Designing a minibinder for the PX domain of sorting nexin-32

Our target is the PX domain of human sorting nexin-32.

Target sequence: LQGDSSLQVEISDAVSERDKVKFTVQTKSCLPHFAQTEFSVVRQHEEFIWLHDAYVENEEYAGLIIPPAPPRPDFEASREKLQKLGEGDSSVTREEFAKMKQELEAEYLAIFKKTVAMHEVFLQRLAAHPTLRRDHNFFVFLEYGQDLS

Starting binder sequence: NLLFIFEILKESFSSEDQPRRFFFILMIESILKKYFKKNLNVREKRALYEFLLAFYDFAEEKGISLDEFSPEVKELLEKNFEYLEKYFEEEEQ

Predicted structure:
Amino acid sequence: LQGDSSLQVEISDAVSERDKVKFTVQTKSCLPHFAQTEFSVVRQHEEFIWLHDAYVENEEYAGLIIPPAPPRPDFEASREKLQKLGEGDSSVTREEFAKMKQELEAEYLAIFKKTVAMHEVFLQRLAAHPTLRRDHNFFVFLEYGQDLS
Amino acid sequence: NLLFIFEILKESFSSEDQPRRFFFILMIESILKKYFKKNLNVREKRALYEFLLAFYDFAEEKGISLDEFSPEVKELLEKNFEYLEKYFEEEEQ
Repeated sequence: LQGDSSLQVEISDAVSERDKVKFTVQTKSCLPHFAQTEFSVVRQHEEFIWLHDAYVENEEYAGLIIPPAPPRPDFEASREKLQKLGEGDSSVTREEFAKMKQELEAEYLAIFKKTVAMHEVFLQRLAAHPTLRRDHNFFVFLEYGQDLS
Repeated sequence: NLLFIFEILKESFSSEDQPRRFFFILMIESILKKYFKKNLNVREKRALYEFLLAFYDFAEEKGISLDEFSPEVKELLEKNFEYLEKYFEEEEQ
């Protein structure tokens, strides 16, 4: 099923800041509501939850399948492994440390990429839904320049 | 040895790939938090000082801002580097 190209949403960038992941949500739209055809905002996980909860609580959407909320980014297991690796065990050879670091890096990158993808898919499902894409809170999420809480 | 660890960590860094850049930042933060919370003997202080010298050279070369680190780690980096510079300057006399 081809999606309506009048509203396209992606996560164009994600960075860690102060132990939080910040997602740059990029929108391309020709809908009359938006003053600009391309614009972006920075959102944190909690703001995705705010949006999801607004949909679930709206009785107008009873009987519709609301896309599931994305999971909270969780790097705690990776941090624990990083701490153990950073202790600098003097018995570990250069080759052993390099291998352990490479494995941890791959694990971390996989978690990071999955986290970004799940947040993006959530928004893309909303943007593709014929009813949910028109939601006022969704428009606020995509364009409002201040934190949502 | 912190210097040999740092040489390996530099392989993770990428100016253009944000996940790899972020992984590098987290690894540095993890190492520094362990050492900043630890009562260090002279040998450990020298190892940390040499690591910080190598880190600052690399950060300048690659354009890594200290603002990319958590505020807690940024403050500890600056304070510990300043302390260790003085400590080893005094010991050379």

Every structure and outcome here is a computer prediction, and nothing has been measured at the bench.

We begin with Leu9Tyr, Gln18Tyr and Ser30Tyr in the binder, and the design is predicted to bind worse. Each tyrosine reaches more of the target: Tyr9 adds Lys101, Tyr18 trades Val15 for a patch including Ala14 and Phe112, and Tyr30 hydrogen-bonds to the backbone of Gln83. But the binder's Arg20 loses its salt bridge to target Glu105, and its Phe23 and Met27 lose some packing. The added bulk may disturb the existing fit. The start remains our parent sequence, the best so far and the one we build on.

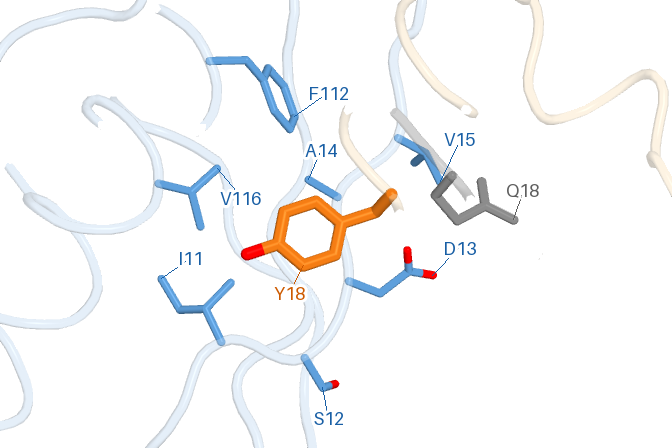
Gln18Tyr near target Ala14, Val15 and Phe112, with the old side chain gray, the new one orange and target residues blue. Dashes in these pictures mark polar contacts in a single prediction; the description keeps to bonds found in a majority of the models.

With Arg20His alone, predicted binding is essentially unchanged. In the binder's second helix, histidine replaces the salt bridge to target Glu105 with a hydrogen bond and still rests against target Leu109. A polar partner seems to serve this glutamate about as well as a full positive charge. We keep arginine.

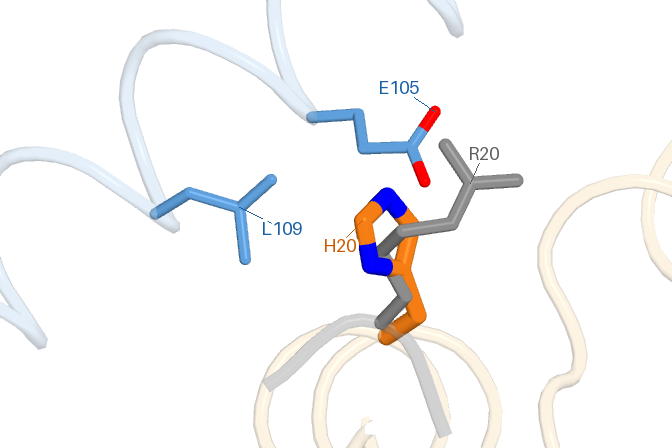
Arg20His beside target Glu105 and Leu109.

Next come Phe4Tyr, Ser12Lys and Met27Tyr, which together bring a large predicted loss. In the parent sequence, Phe4 lies against target Arg94, Ser12 hydrogen-bonds to target Lys101 and Glu105, and Met27 meets target Leu82 and Leu85. The new binder cannot be placed reliably, so charge repulsion near Lys101 and crowding at the leucines are only guesses. We discard all three substitutions.

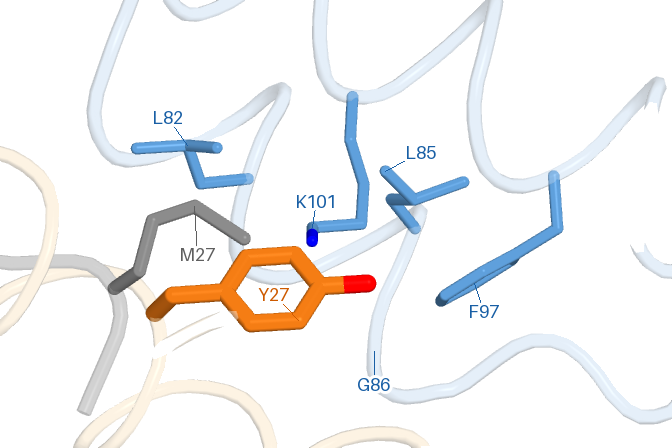
Met27Tyr with target Leu82, Leu85 and Phe97.

The design combining Gln18Ser and Ser30Ala comes out far ahead in the prediction. Both positions lie in the second helix. Ser18 keeps the contact with target Val15 and adds a hydrogen bond to the backbone of Ser16, on a target strand. Position 30 shifts its packing from target Leu82 to Gln83. A short polar side chain may fit neatly against the strand, and alanine generally favors a helix, but we cannot divide the credit. This becomes the parent sequence.

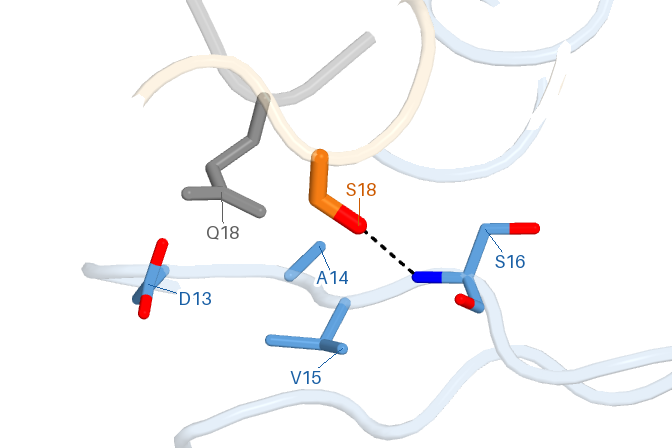
Gln18Ser alongside target Asp13, Ala14, Val15 and Ser16.

Ser12Asn, in the loop after the binder's first helix, gives a slight predicted gain. Serine's hydrogen bonds to target Lys101 and Glu105 disappear, and asparagine only grazes the glutamate. However, Lys101 now bonds to the binder's backbone at Ile8 and Glu11, which may compensate. We carry Asn12 forward.

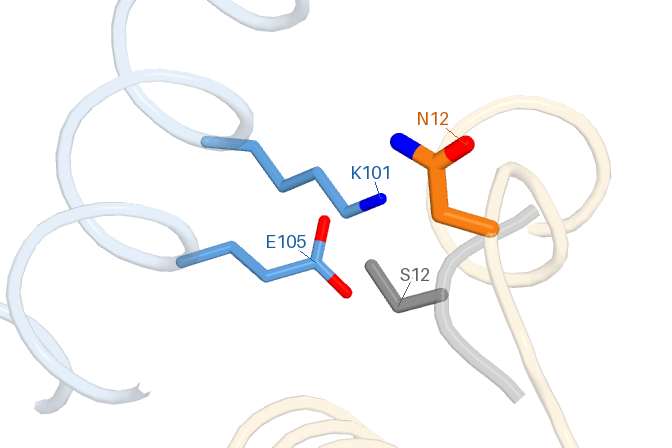
Ser12Asn near target Lys101 and Glu105.

Now we pair Asn12Ser with Ser70Leu, and the design scores below the parent sequence. Ser12 recovers its hydrogen bonds to target Lys101 and Glu105, while the binder's backbone bonds to that lysine vanish. In another loop, Leu70 brushes target Arg18 as serine does, and only skims Asp19 and Arg79. Undoing the previous gain probably explains some of the loss, and a poorly buried leucine may add to it. Neither substitution stays.

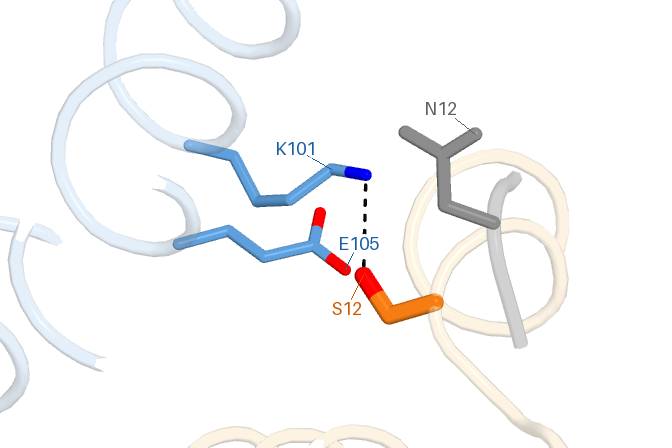
Asn12Ser with target Lys101 and Glu105.

A design carrying Phe4Leu, Pro19Trp and Met27Arg is predicted to bind far worse. In the parent sequence, Phe4 meets target Arg94, Pro19 nestles against target Tyr108, Leu109 and Phe112, and Met27 touches target Leu82, Leu85 and Phe97. No dependable arrangement emerges for the new complex. Tryptophan may be too large for the proline's place, and arginine would bring charge into an oily patch. We keep none of them.

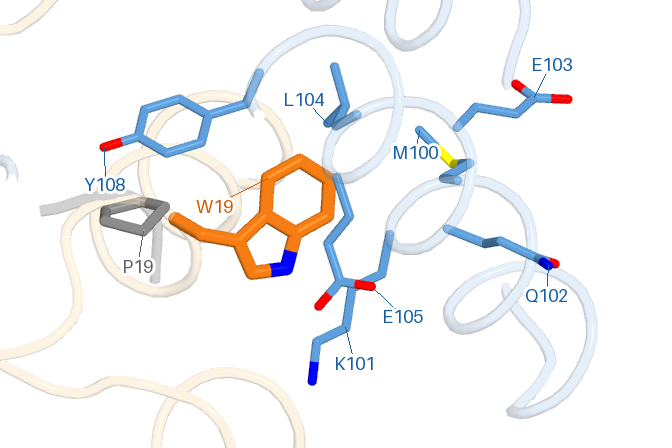
Pro19Trp, with the old binder laid onto the new pose, near target Lys101, Leu104, Glu105 and Tyr108.

Glu11Tyr scores level with the parent sequence. This loop position hydrogen-bonds to target Lys101 through its backbone, which either residue can do, so the side chain seems to matter little. Nearby, target Glu105 gains a hydrogen bond from binder Asn12 and loses its salt bridge with binder Arg20. Glutamate stays at position 11.

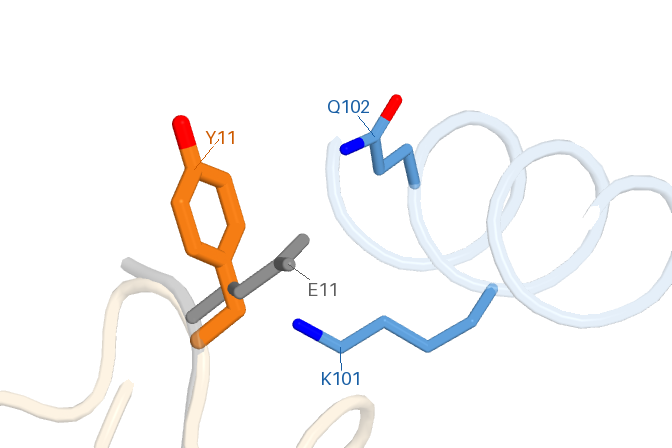
Glu11Tyr next to target Lys101 and Gln102.

Together, Phe22Thr and Glu29Trp are predicted to destabilize the complex greatly. From the second helix, Phe22 covers target Ser16, Glu17 and Arg18, while Glu29 forms a salt bridge with that arginine. The smaller threonine makes only glancing contact, and tryptophan finds no consistent partner. Binder Ser18 also loses its bond to the backbone of target Ser16. Either substitution could loosen this side of the interface, and both are dropped.

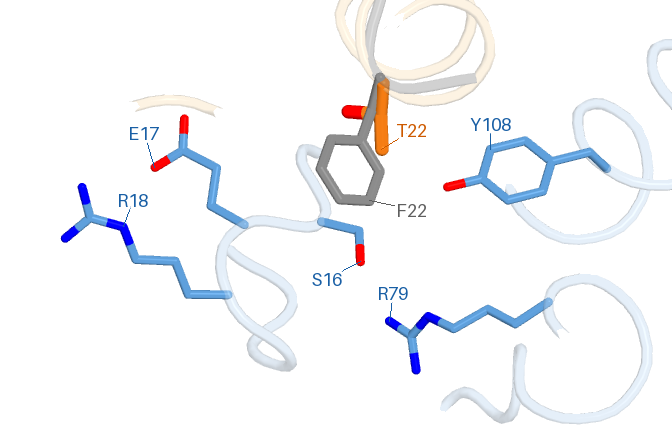
Phe22Thr with target Ser16, Glu17, Arg18 and Tyr108.

With Phe23Arg, Met27Tyr and Ser70Tyr, the design comes out far behind in the prediction. Ser70 is peripheral, but Phe23 sits centrally among target Leu82, Lys101, Leu104, Glu105 and Tyr108, with binder Met27 one helical turn away. The new placement is too uncertain to give us contacts, though disruption of this largely hydrophobic center is a plausible cause. The parent sequence stands.

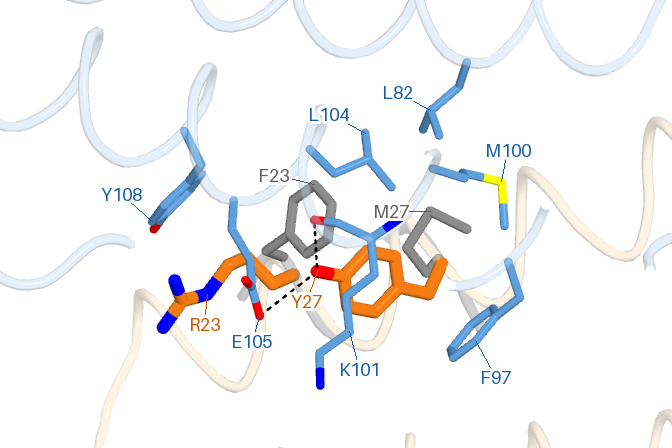
Phe23Arg and Met27Tyr amid target Leu82, Phe97, Leu104 and Tyr108.

Arg20Val, Phe23Ala and Ser70Tyr produce a large predicted loss. Valine gives up arginine's contacts with target Glu105 and Leu109. Alanine retains only target Leu82 from the ring's broad footprint, and Tyr70 settles against target Arg18. That new contact at the edge apparently cannot repay what is lost in the center, although no substitution is tested alone. We set the design aside.

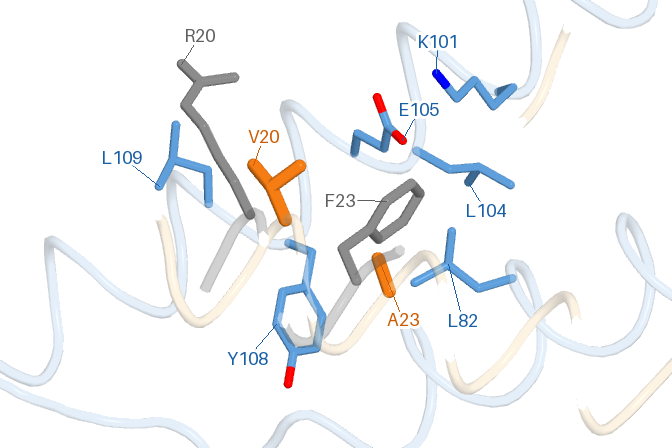
Phe23Ala and Arg20Val with target Leu82, Glu105, Tyr108 and Leu109.

The combination of Phe4Asp, Met27Val and Lys34Asn is predicted to bind better. In the first helix, Asp4 keeps the contact with target Arg94 and adds a salt bridge. Val27 lets go of target Phe97 but stays on Leu82 and Leu85, a natural setting for a compact hydrophobic residue. Position 34 moves from target Glu87 and Gly88 to Gly86, where asparagine hydrogen-bonds to the backbone. The binder's Asn1 and Ile5 also pick up target Asp89. Any of these changes could contribute, and all three substitutions enter the parent sequence.

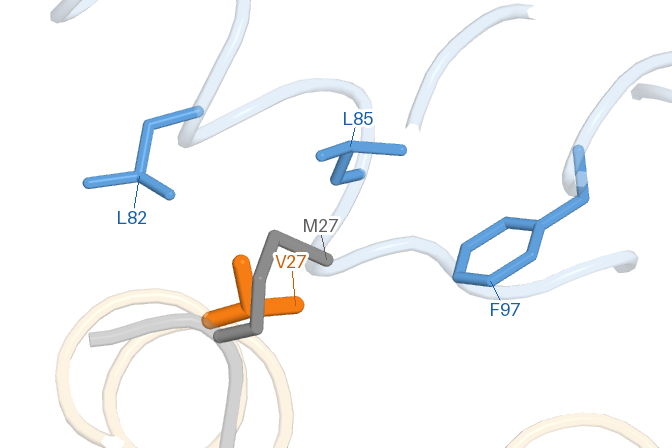
Met27Val near target Leu82, Leu85 and Phe97.

Ile8Lys, Ile31His and Glu68Asp give a design that scores far below the parent sequence. Ile8 lies against target Phe97 and Ala98, whereas lysine merely skims target Arg94, and binder Asp4 and Ile5 lose contacts too. Position 31 shifts from target Gly86 to Phe97, while position 68 keeps its backbone bond to target Arg18. The pattern suggests that a charge on its hydrophobic face unseats the first helix, though histidine may share the blame. Nothing is carried forward.

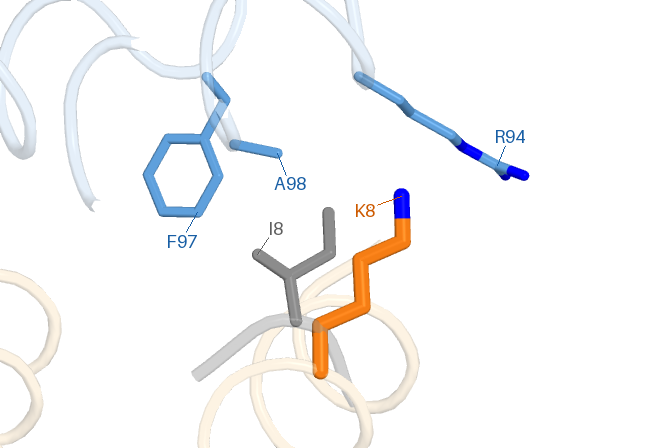
Ile8Lys with target Arg94, Phe97 and Ala98.

Asp4Gln makes no appreciable difference to the prediction. Glutamine still lies against target Arg94, offering a hydrogen bond in place of the salt bridge. A negative charge therefore appears optional here, which cautions us against crediting the earlier gain to that salt bridge alone. We retain aspartate.

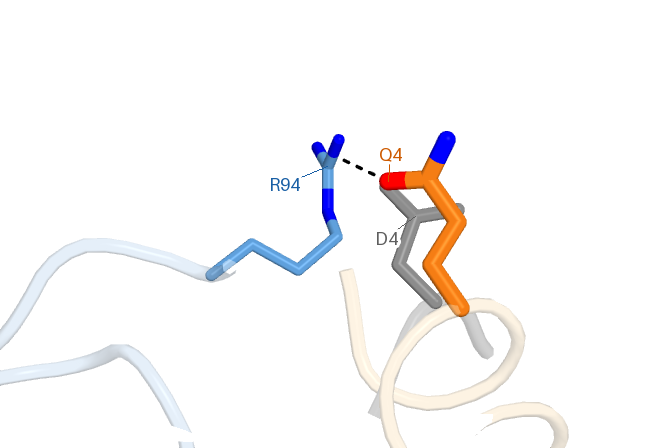
Asp4Gln beside target Arg94.

With Ile8Lys, Ser18Leu and Tyr35Glu, the binder is predicted to bind far worse. Its position on the target is unresolved, so we reason from the old contacts. Lysine removes the isoleucine facing target Phe97 and Ala98, and leucine lacks serine's hydroxyl for bonding to the backbone of target Ser16. Tyr35 only brushes target Gly86 and Glu87, but a glutamate there could be repelled by the latter. The parent sequence is unchanged.

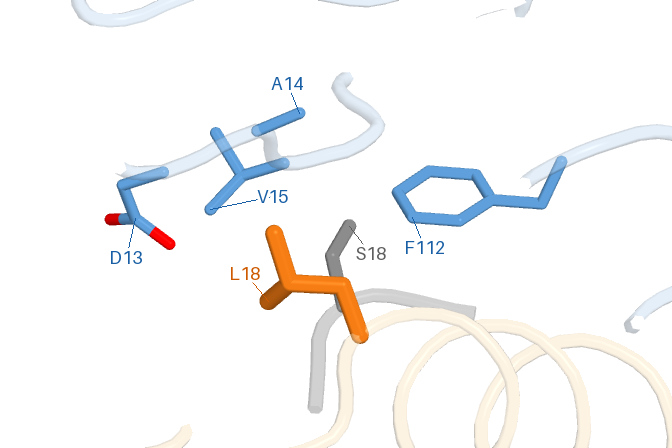
Ser18Leu, with the old binder laid onto the new pose, near target Asp13, Ala14, Val15 and Phe112.

The best design overall carries Phe4Asp, Ser12Asn, Gln18Ser, Met27Val, Ser30Ala and Lys34Asn. It is predicted to bind far better than the start, with a confidently modelled interface.

Final binder sequence: NLLDIFEILKENFSSEDSPRRFFFILVIEAILKNYFKKNLNVREKRALYEFLLAFYDFAEEKGISLDEFSPEVKELLEKNFEYLEKYFEEEEQ

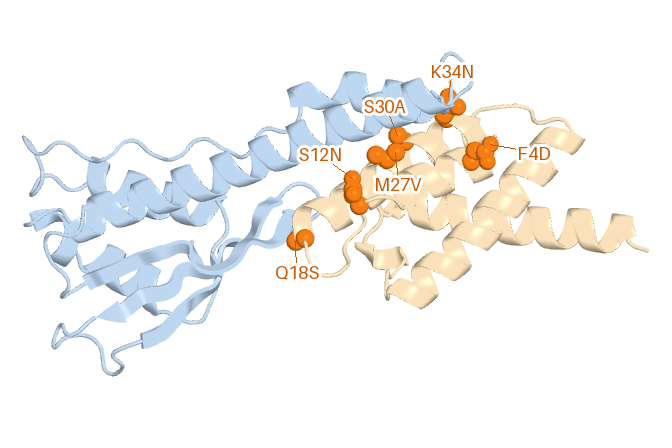
The whole final complex, with the target pale blue, the binder pale orange and side chains that differ from the start as orange spheres.

So what does this target want? The predictions favor a hydrophobic face built from two binder helices. Ile5, Ile8 and Leu9 gather around target Phe97. Pro19, Phe23, Leu26 and Val27 cover the surface formed by target Leu82, Leu85, Leu104, Tyr108, Leu109 and Phe112, while the binder's Phe22 lays its ring across target Ser16 to Arg18.

Around that face, they favor small residues at binder positions 18 and 30, where serine and alanine jointly bring the largest gain, and slightly prefer asparagine at 12. Positions 4 and 20 suit polar partners for target Arg94 and Glu105, with hydrogen bonds serving about as well as salt bridges. The best design also pairs Glu29 with target Arg18, and Asn34 with the backbone of target Gly86.

The predictions disfavor designs with positive charge at binder positions 8, 23 or 27, bulky replacements at 18, 19, 27 or 30, or small residues in place of the rings at 22 and 23. Those warnings all come from combined substitutions, so each is an inference. Taken together, they favor preserving the hydrophobic center and fitting compact, mostly polar side chains around its edge.